Designing a minibinder against an HDIG domain metalloprotein from Sarcina

A phenylalanine on one of the target's helices, flanked by a histidine and a tyrosine, was the landmark of this site. Around it lay loops bearing methionine, leucine and isoleucine, and a helix bearing aspartates. The target was an HDIG domain-containing metalloprotein from Sarcina, possibly a single domain of it, and the binder was a helical protein of 84 residues. Every structure and binding outcome described here was computed, not measured.

Target sequence: MEIKSIINETSDELFYELEHHLLYDKKPSIYLMETFLNSNNDTCYNLINTLCNLKKVKKNSMLDNEEDTLTHTLYVIDQAAKYKDLAHNKKAFMFAALLHDIGKTKTTVLNNDDNIIYMYPHHDLVGGEMARRILRTHINNITLRDNIVSLIKYHMTHFYILNRIKTNEVLNMIENTDIHDVALLSLCDRLGEKNLSKEDKETILNDINKFLNIMSSKTGLHYDNFSINF

Starting binder: MKKPSARLRYLMEGRLPYLGSQKKVRDYLKNPENARKVKESLKASRSTSEVKAVFEDLLRKAGFSEAEIAELLAGFGAAGDDDD

Folding the sequences together gives this model.
Amino acid sequence: MEIKSIINETSDELFYELEHHLLYDKKPSIYLMETFLNSNNDTCYNLINTLCNLKKVKKNSMLDNEEDTLTHTLYVIDQAAKYKDLAHNKKAFMFAALLHDIGKTKTTVLNNDDNIIYMYPHHDLVGGEMARRILRTHINNITLRDNIVSLIKYHMTHFYILNRIKTNEVLNMIENTDIHDVALLSLCDRLGEKNLSKEDKETILNDINKFLNIMSSKTGLHYDNFSINF
Amino acid sequence: MKKPSARLRYLMEGRLPYLGSQKKVRDYLKNPENARKVKESLKASRSTSEVKAVFEDLLRKAGFSEAEIAELLAGFGAAGDDDD
């Protein structure tokens, strides 16, 4: 069924259209680039502007670093759409994928024509609080908002766990976040890159499954590994 | 041309923002020549040990003590890339 424009469209209607495309499109990035991000909608303005500002943030890639963070986000949401049926909360997962890097618009960035290293200290924590403020005007369900926010806040914790970096975030993640869904988001974040070989994707999957095994050990709960054929 | 493995790239690109939570690291890397040298050294690295050495040198030049460096790099490479 085709989504139709409504004569008296409001931000709620545009937001629900976004939600529909995130949940059901094979490639939600197409709707975002062709429709949502080009909209002149006063109520969705903060969400649209925040996402558009990711264009101004270069991706900190040591090897393939010509793309911006919005382009990275578009790759990530298309990976998320591919694997969303594995998520425990599909809606929260897809919104978290859309918003996971927004904190980079506010964090310290060593970025100019002469700098070649871009740094985003605490972008995950900052991004979670930014998402909370944005989503309050669009999502009344507190549980859904909290789930989205927690997935964003902890989407980098797999790195800290896998590399044995001391952080107080691990206990907060265990207490407040669906570890299965944060692992799936982390997988899609790493898969959201051009030119990954099959071997690269298998390495990424194995790393995320190792994170799940460590979390099973730490929590005493069982987290099944992802089984994906690339 | 040989690329670093996906895991080695993950270590490089993920660890640097963590170190960048340290003001001394950010201050050191505000100098474009320092940032360029670190990036070049990371791109030339082919093992976890070589990446670790680049980060150790970065942290020394940023003014960290050896005890602080050992703490900030504790467990580096434990994800199994060049490990035991």

Each mutant was made from and compared with the reference, meaning the best design up to that point.

A6K lengthened the binder's Ala6, which rested against target Asp200 from helix 1. The edit was computed to be strongly unfavorable. The binder could no longer be placed reliably, so no contacts explained why a lysine fared badly beside an aspartate.

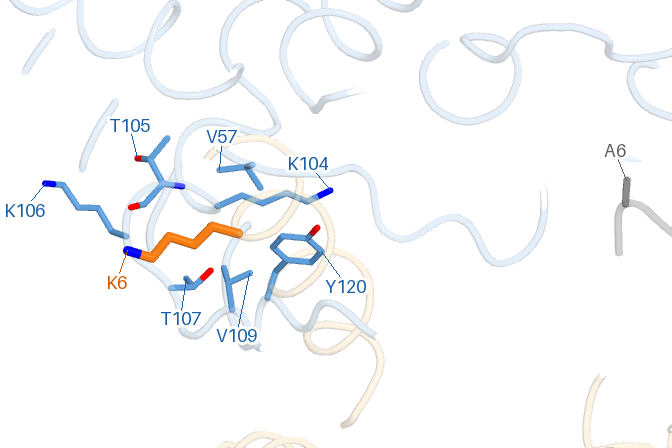
A6K laid onto the reference pose near target Lys104, Val109 and Tyr120, with the old side chain gray, the new one orange and target residues blue. In every panel, a dashed line is a polar contact in that particular model; the text follows the consensus of the predictions, so the two can differ.

L16Q replaced Leu16 in helix 1, which grazed target Ile117 and Met119. This was expected to reduce affinity sharply. No dependable binding mode emerged, perhaps because a polar amide disturbed hydrophobic packing at the interface or within the binder.

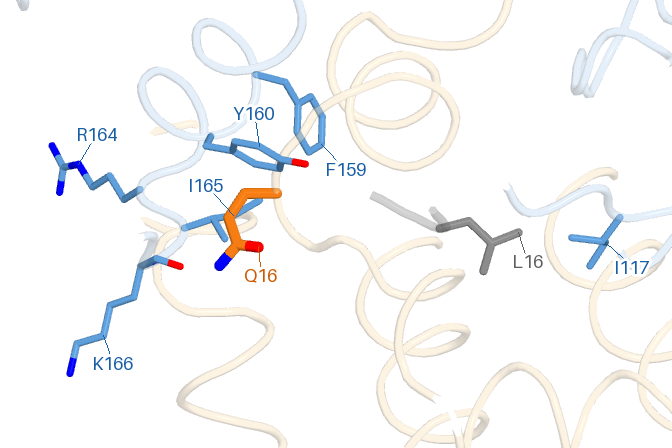
L16Q overlaid on the reference pose, with target Ile117, Phe159, Tyr160 and Ile165.

In helix 5, E71L removed a glutamate that formed a salt bridge with target Lys166. It was expected to hurt badly. The complex became uncertain, and the lost charge pair was a plausible cause.

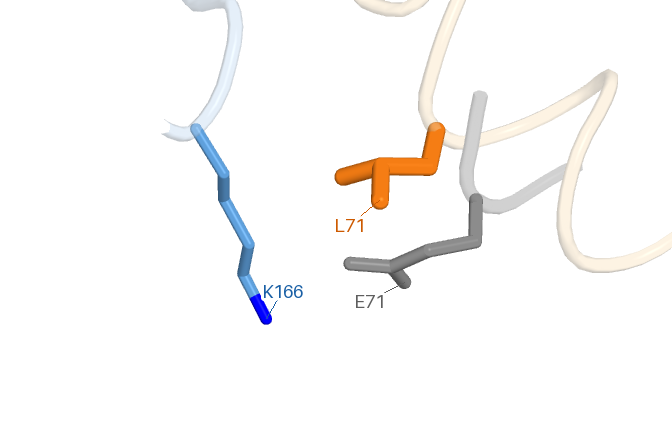
E71L superimposed on the reference pose beside target Lys166.

K43R kept the charge of Lys43, a helix 3 residue lying against target Met62. Predicted affinity was essentially unchanged, and the edit was not kept. Arginine retained that contact and added a salt bridge to target Asp64, which apparently contributed little.

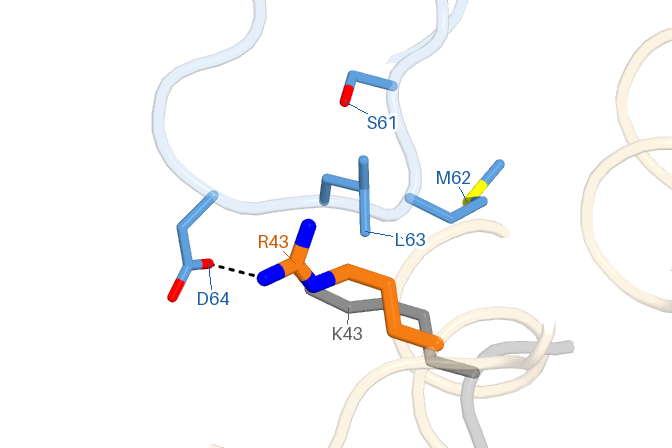
K43R with target Ser61, Met62, Leu63 and Asp64.

G77N gave a side chain to Gly77, a binder loop residue with no steady partner on the target. The mutant was computed to be highly unfavorable. Its placement was unresolved and contacts offered no explanation, though the loop may have needed glycine's backbone freedom.

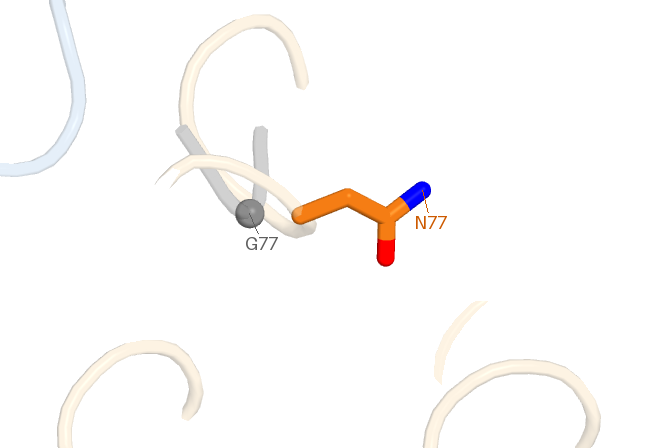
G77N laid onto the reference pose, with no target residue near enough to draw.

P32I exchanged Pro32 in helix 3, which leaned on target Asp114. A large reduction in affinity was expected. With no trustworthy model of the complex, one could only suspect that a β-branched side chain suited this end of the helix poorly.

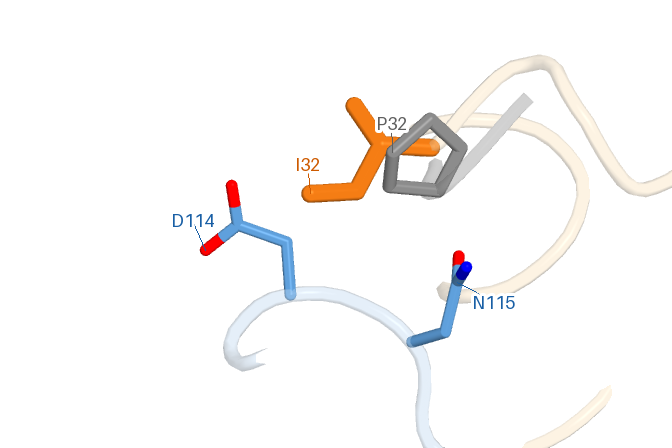
P32I overlaid on the reference pose near target Asp114 and Asn115.

Leu19 in helix 1 only brushed target Met119, and L19T made it smaller and more polar. This was expected to hurt considerably, and the binder found no clear position. Threonine favors helices less than leucine does, so the damage may have been to the binder's own structure.

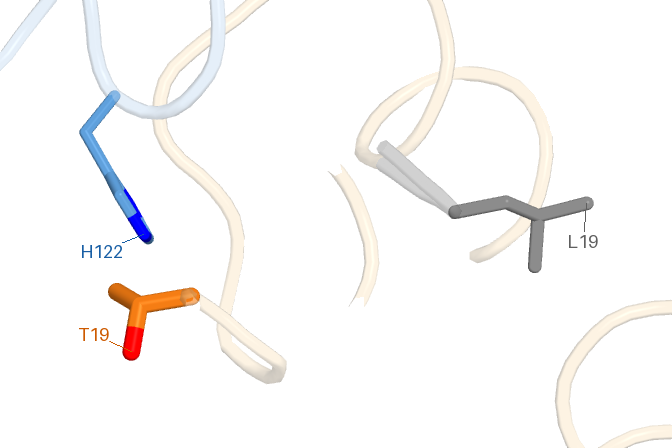
L19T superimposed on the reference pose, with target His122.

V38Q put an amide where Val38 of helix 3 met target Ile117. It was computed to be very unfavorable. The docking became unreliable, probably because glutamine was a poor partner for that hydrocarbon side chain.

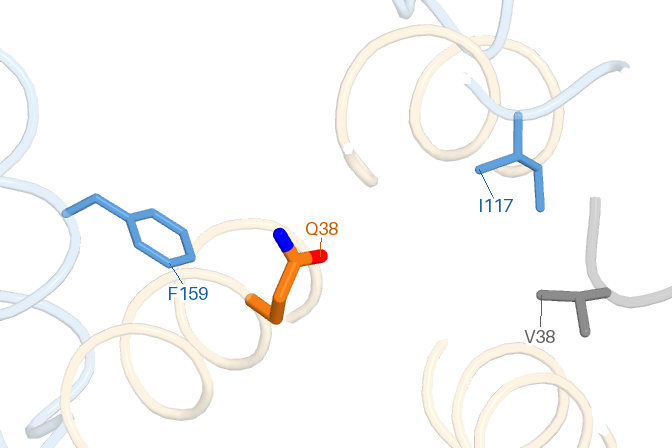
V38Q laid onto the reference pose, with target Ile117 and Phe159.

G75Y added an aromatic ring at Gly75 in helix 5, which lay just within reach of target Asn163 and Arg164. The edit was expected to reduce affinity greatly. No convincing arrangement resulted, possibly for lack of room.

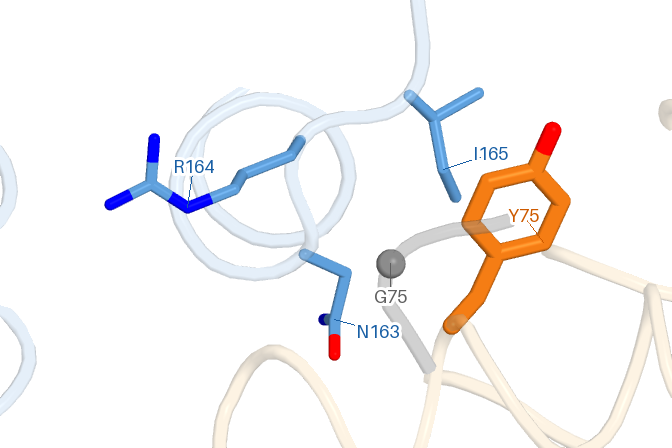
G75Y with target Asn163, Arg164 and Ile165.

Y10E altered Tyr10 in helix 1, which hydrogen-bonded to target His158 and nestled against it, Arg190 and the landmark Phe159. This was expected to hurt, though less drastically than the earlier losses. The binding mode was again uncertain. Glutamate could in principle pair with the arginine, but presumably could not replace the ring's broad packing surface.

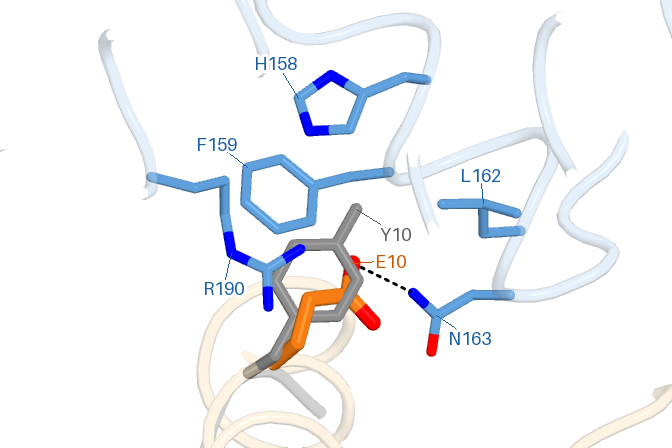
Y10E among target His158, Phe159, Leu162, Asn163 and Arg190.

P17Q replaced Pro17 in helix 1, which made only glancing contact with target Tyr120 and Pro121. The edit was computed to be strongly favorable, and this mutant became the reference. Gln17 hydrogen-bonded to the backbone of target Tyr118 and Tyr120 and lay against Met119 and Tyr120. The gain may have come from its amide engaging that loop, from freeing the helix of a proline, or from both.

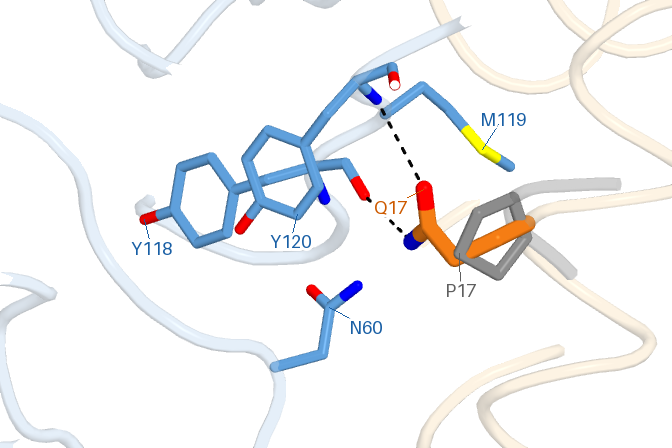
P17Q with target Asn60, Tyr118, Met119 and Tyr120.

K43V shortened the binder's Lys43, which in this reference both touched target Met62 and paired with Asp64. It was computed to be neutral and was set aside. Valine lost the salt bridge but kept the methionine contact, suggesting, as arginine had, that the charge pair mattered little.

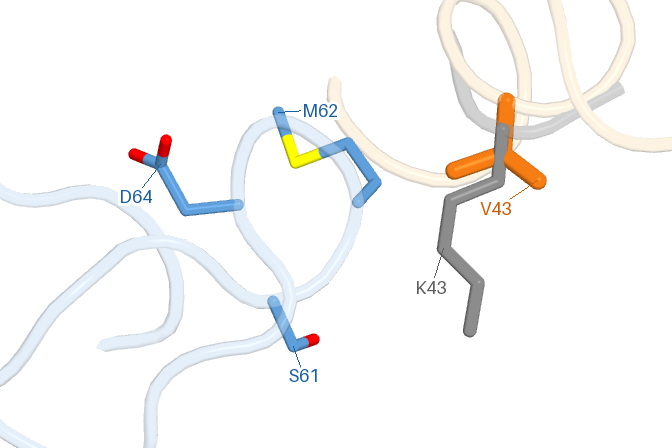
K43V beside target Ser61, Met62 and Asp64.

Q17F traded the binder's new glutamine, with its hydrogen bonds to the backbone of target Tyr118 and Tyr120, for a ring. It was expected neither to help nor to hurt, so Gln17 stayed. Phenylalanine reached target His123, Met156 and Tyr160 instead. Either this packing compensated for the lost bonds, or much of the earlier gain had come from removing proline.

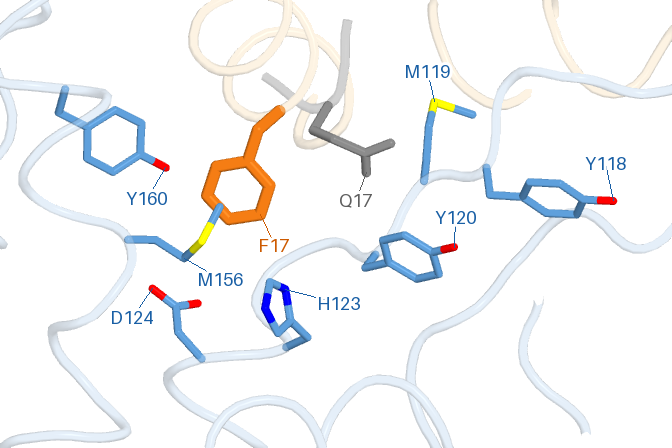
Q17F with target Tyr118, Tyr120, His123, Met156 and Tyr160.

A6R returned to the binder's Ala6, still resting against target Asp200. It was expected to enhance affinity and was carried forward with P17Q. Arg6 formed salt bridges with target Glu193 and Asp200, hydrogen-bonded to the backbone of Asn195 and lay along Leu196. Elsewhere, binder Arg9 lost its salt bridge to Glu193, binder Tyr10 lost its packing against His158, and binder Arg7 came near the like charge of target Arg190. The broad guanidinium group, able to engage several acceptors at once, probably outweighed these costs. Charge alone seemed insufficient given the lysine result, although lysine had been tried before P17Q was present.

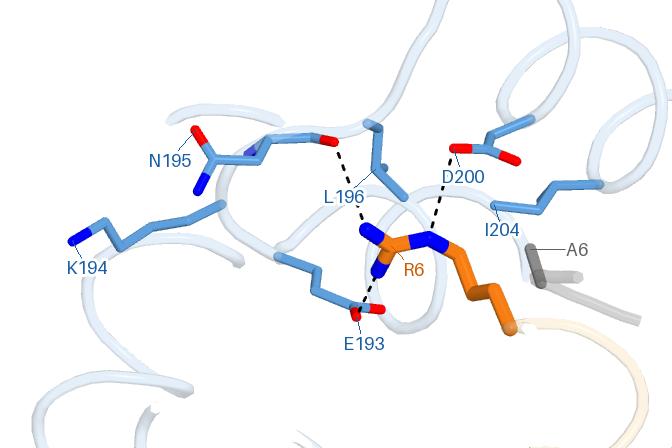
A6R with target Glu193, Asn195, Leu196 and Asp200.

R15Y changed Arg15 in helix 1, which at this stage hydrogen-bonded to the backbone of target Asn163 and touched Ile165. The edit was expected to help, and it joined the reference. Tyr15 gave up the hydrogen bond and settled against target Phe159, Asn163 and Ile165, a largely nonpolar patch that likely suited a ring better than a charge. Binder Leu11 and Leu16 also gained packing with target Phe159 and Ile117, respectively. In exchange, binder Lys39 lost a hydrogen bond to the backbone of target Ile116, binder Leu42 left target Met62, and binder Glu13 approached the similarly charged target Asp64.

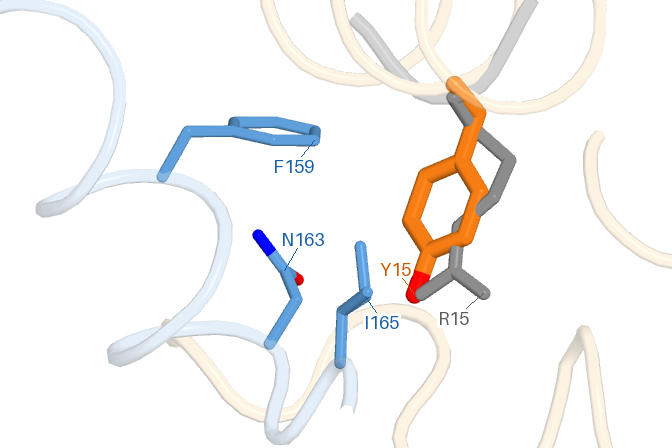
R15Y with target Phe159, Asn163 and Ile165.

P32L revisited Pro32 in helix 3, now only skimming target Asn112, Asp114 and Ile116. Expected affinity hardly moved, and proline was retained. Leucine made contact with Ile116 to no evident benefit. Proline was therefore not essential in this reference, and the contrast with isoleucine could have reflected either side-chain shape or the intervening edits.

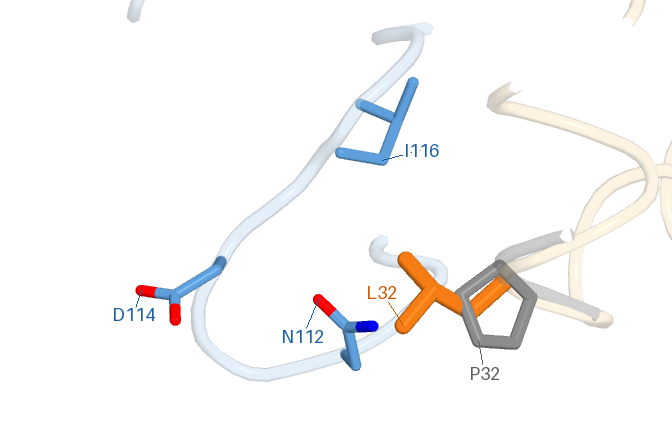
P32L near target Asn112, Asp114 and Ile116.

R36M removed the charge of Arg36 in helix 3, which lightly touched target Ile116. It was computed to make no real difference and was not adopted. Methionine sat more fully against Ile116, but extra nonpolar contact there seemed to be worth little.

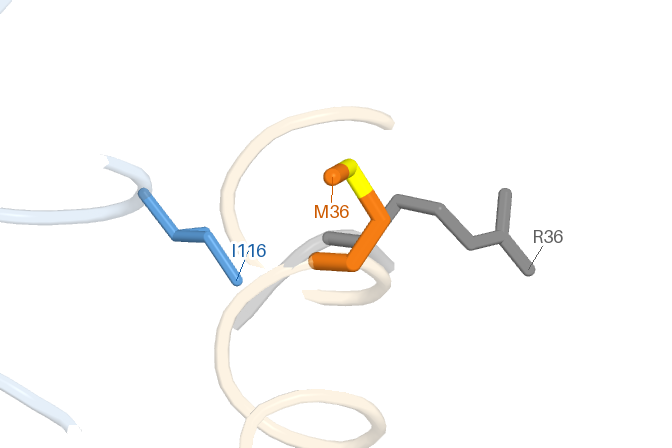
R36M beside target Ile116.

The best design overall was P17Q+A6R+R15Y. It had a confidently modelled interface and was computed to be far more favorable than the start.

Final binder: MKKPSRRLRYLMEGYLQYLGSQKKVRDYLKNPENARKVKESLKASRSTSEVKAVFEDLLRKAGFSEAEIAELLAGFGAAGDDDD

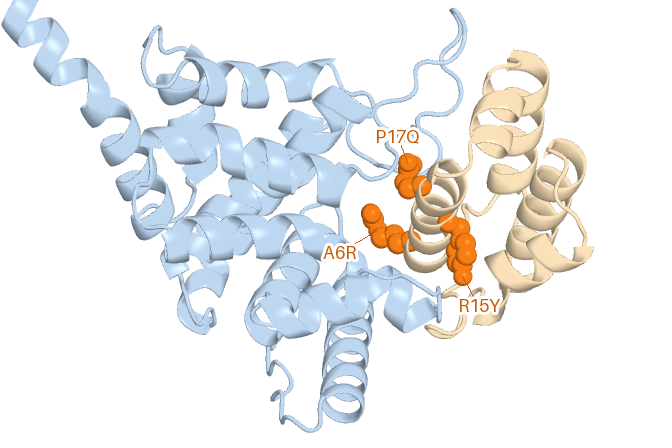
The whole final complex, with the target pale blue, the binder pale orange and the side chains that differ from the start as orange spheres.

The predictions favored a binder whose helix 1 carried most of the interface. That meant arginine at position 6 for target Glu193 and Asp200, tyrosine at 10 for His158, Phe159 and Arg190, and tyrosine at 15 for Phe159 and Ile165. At position 17, glutamine bonding to the target's loop backbone and phenylalanine packing nearby served about equally. Helix 3 covered target Met62, Ile116 and Ile117, with nonpolar valine preferred to glutamine at 38, while the edits at 32, 36 and 43 brought no gain.

The predictions disfavored proline at binder position 17, glutamate at 10, and the polar replacements tried for Leu16, Leu19 and Val38. They also argued against lysine at 6, isoleucine at 32, leucine at 71 and the larger residues tried for Gly75 and Gly77. Those substitutions were all made on the starting design and left no reliable complex, so the reasons behind them remained tentative.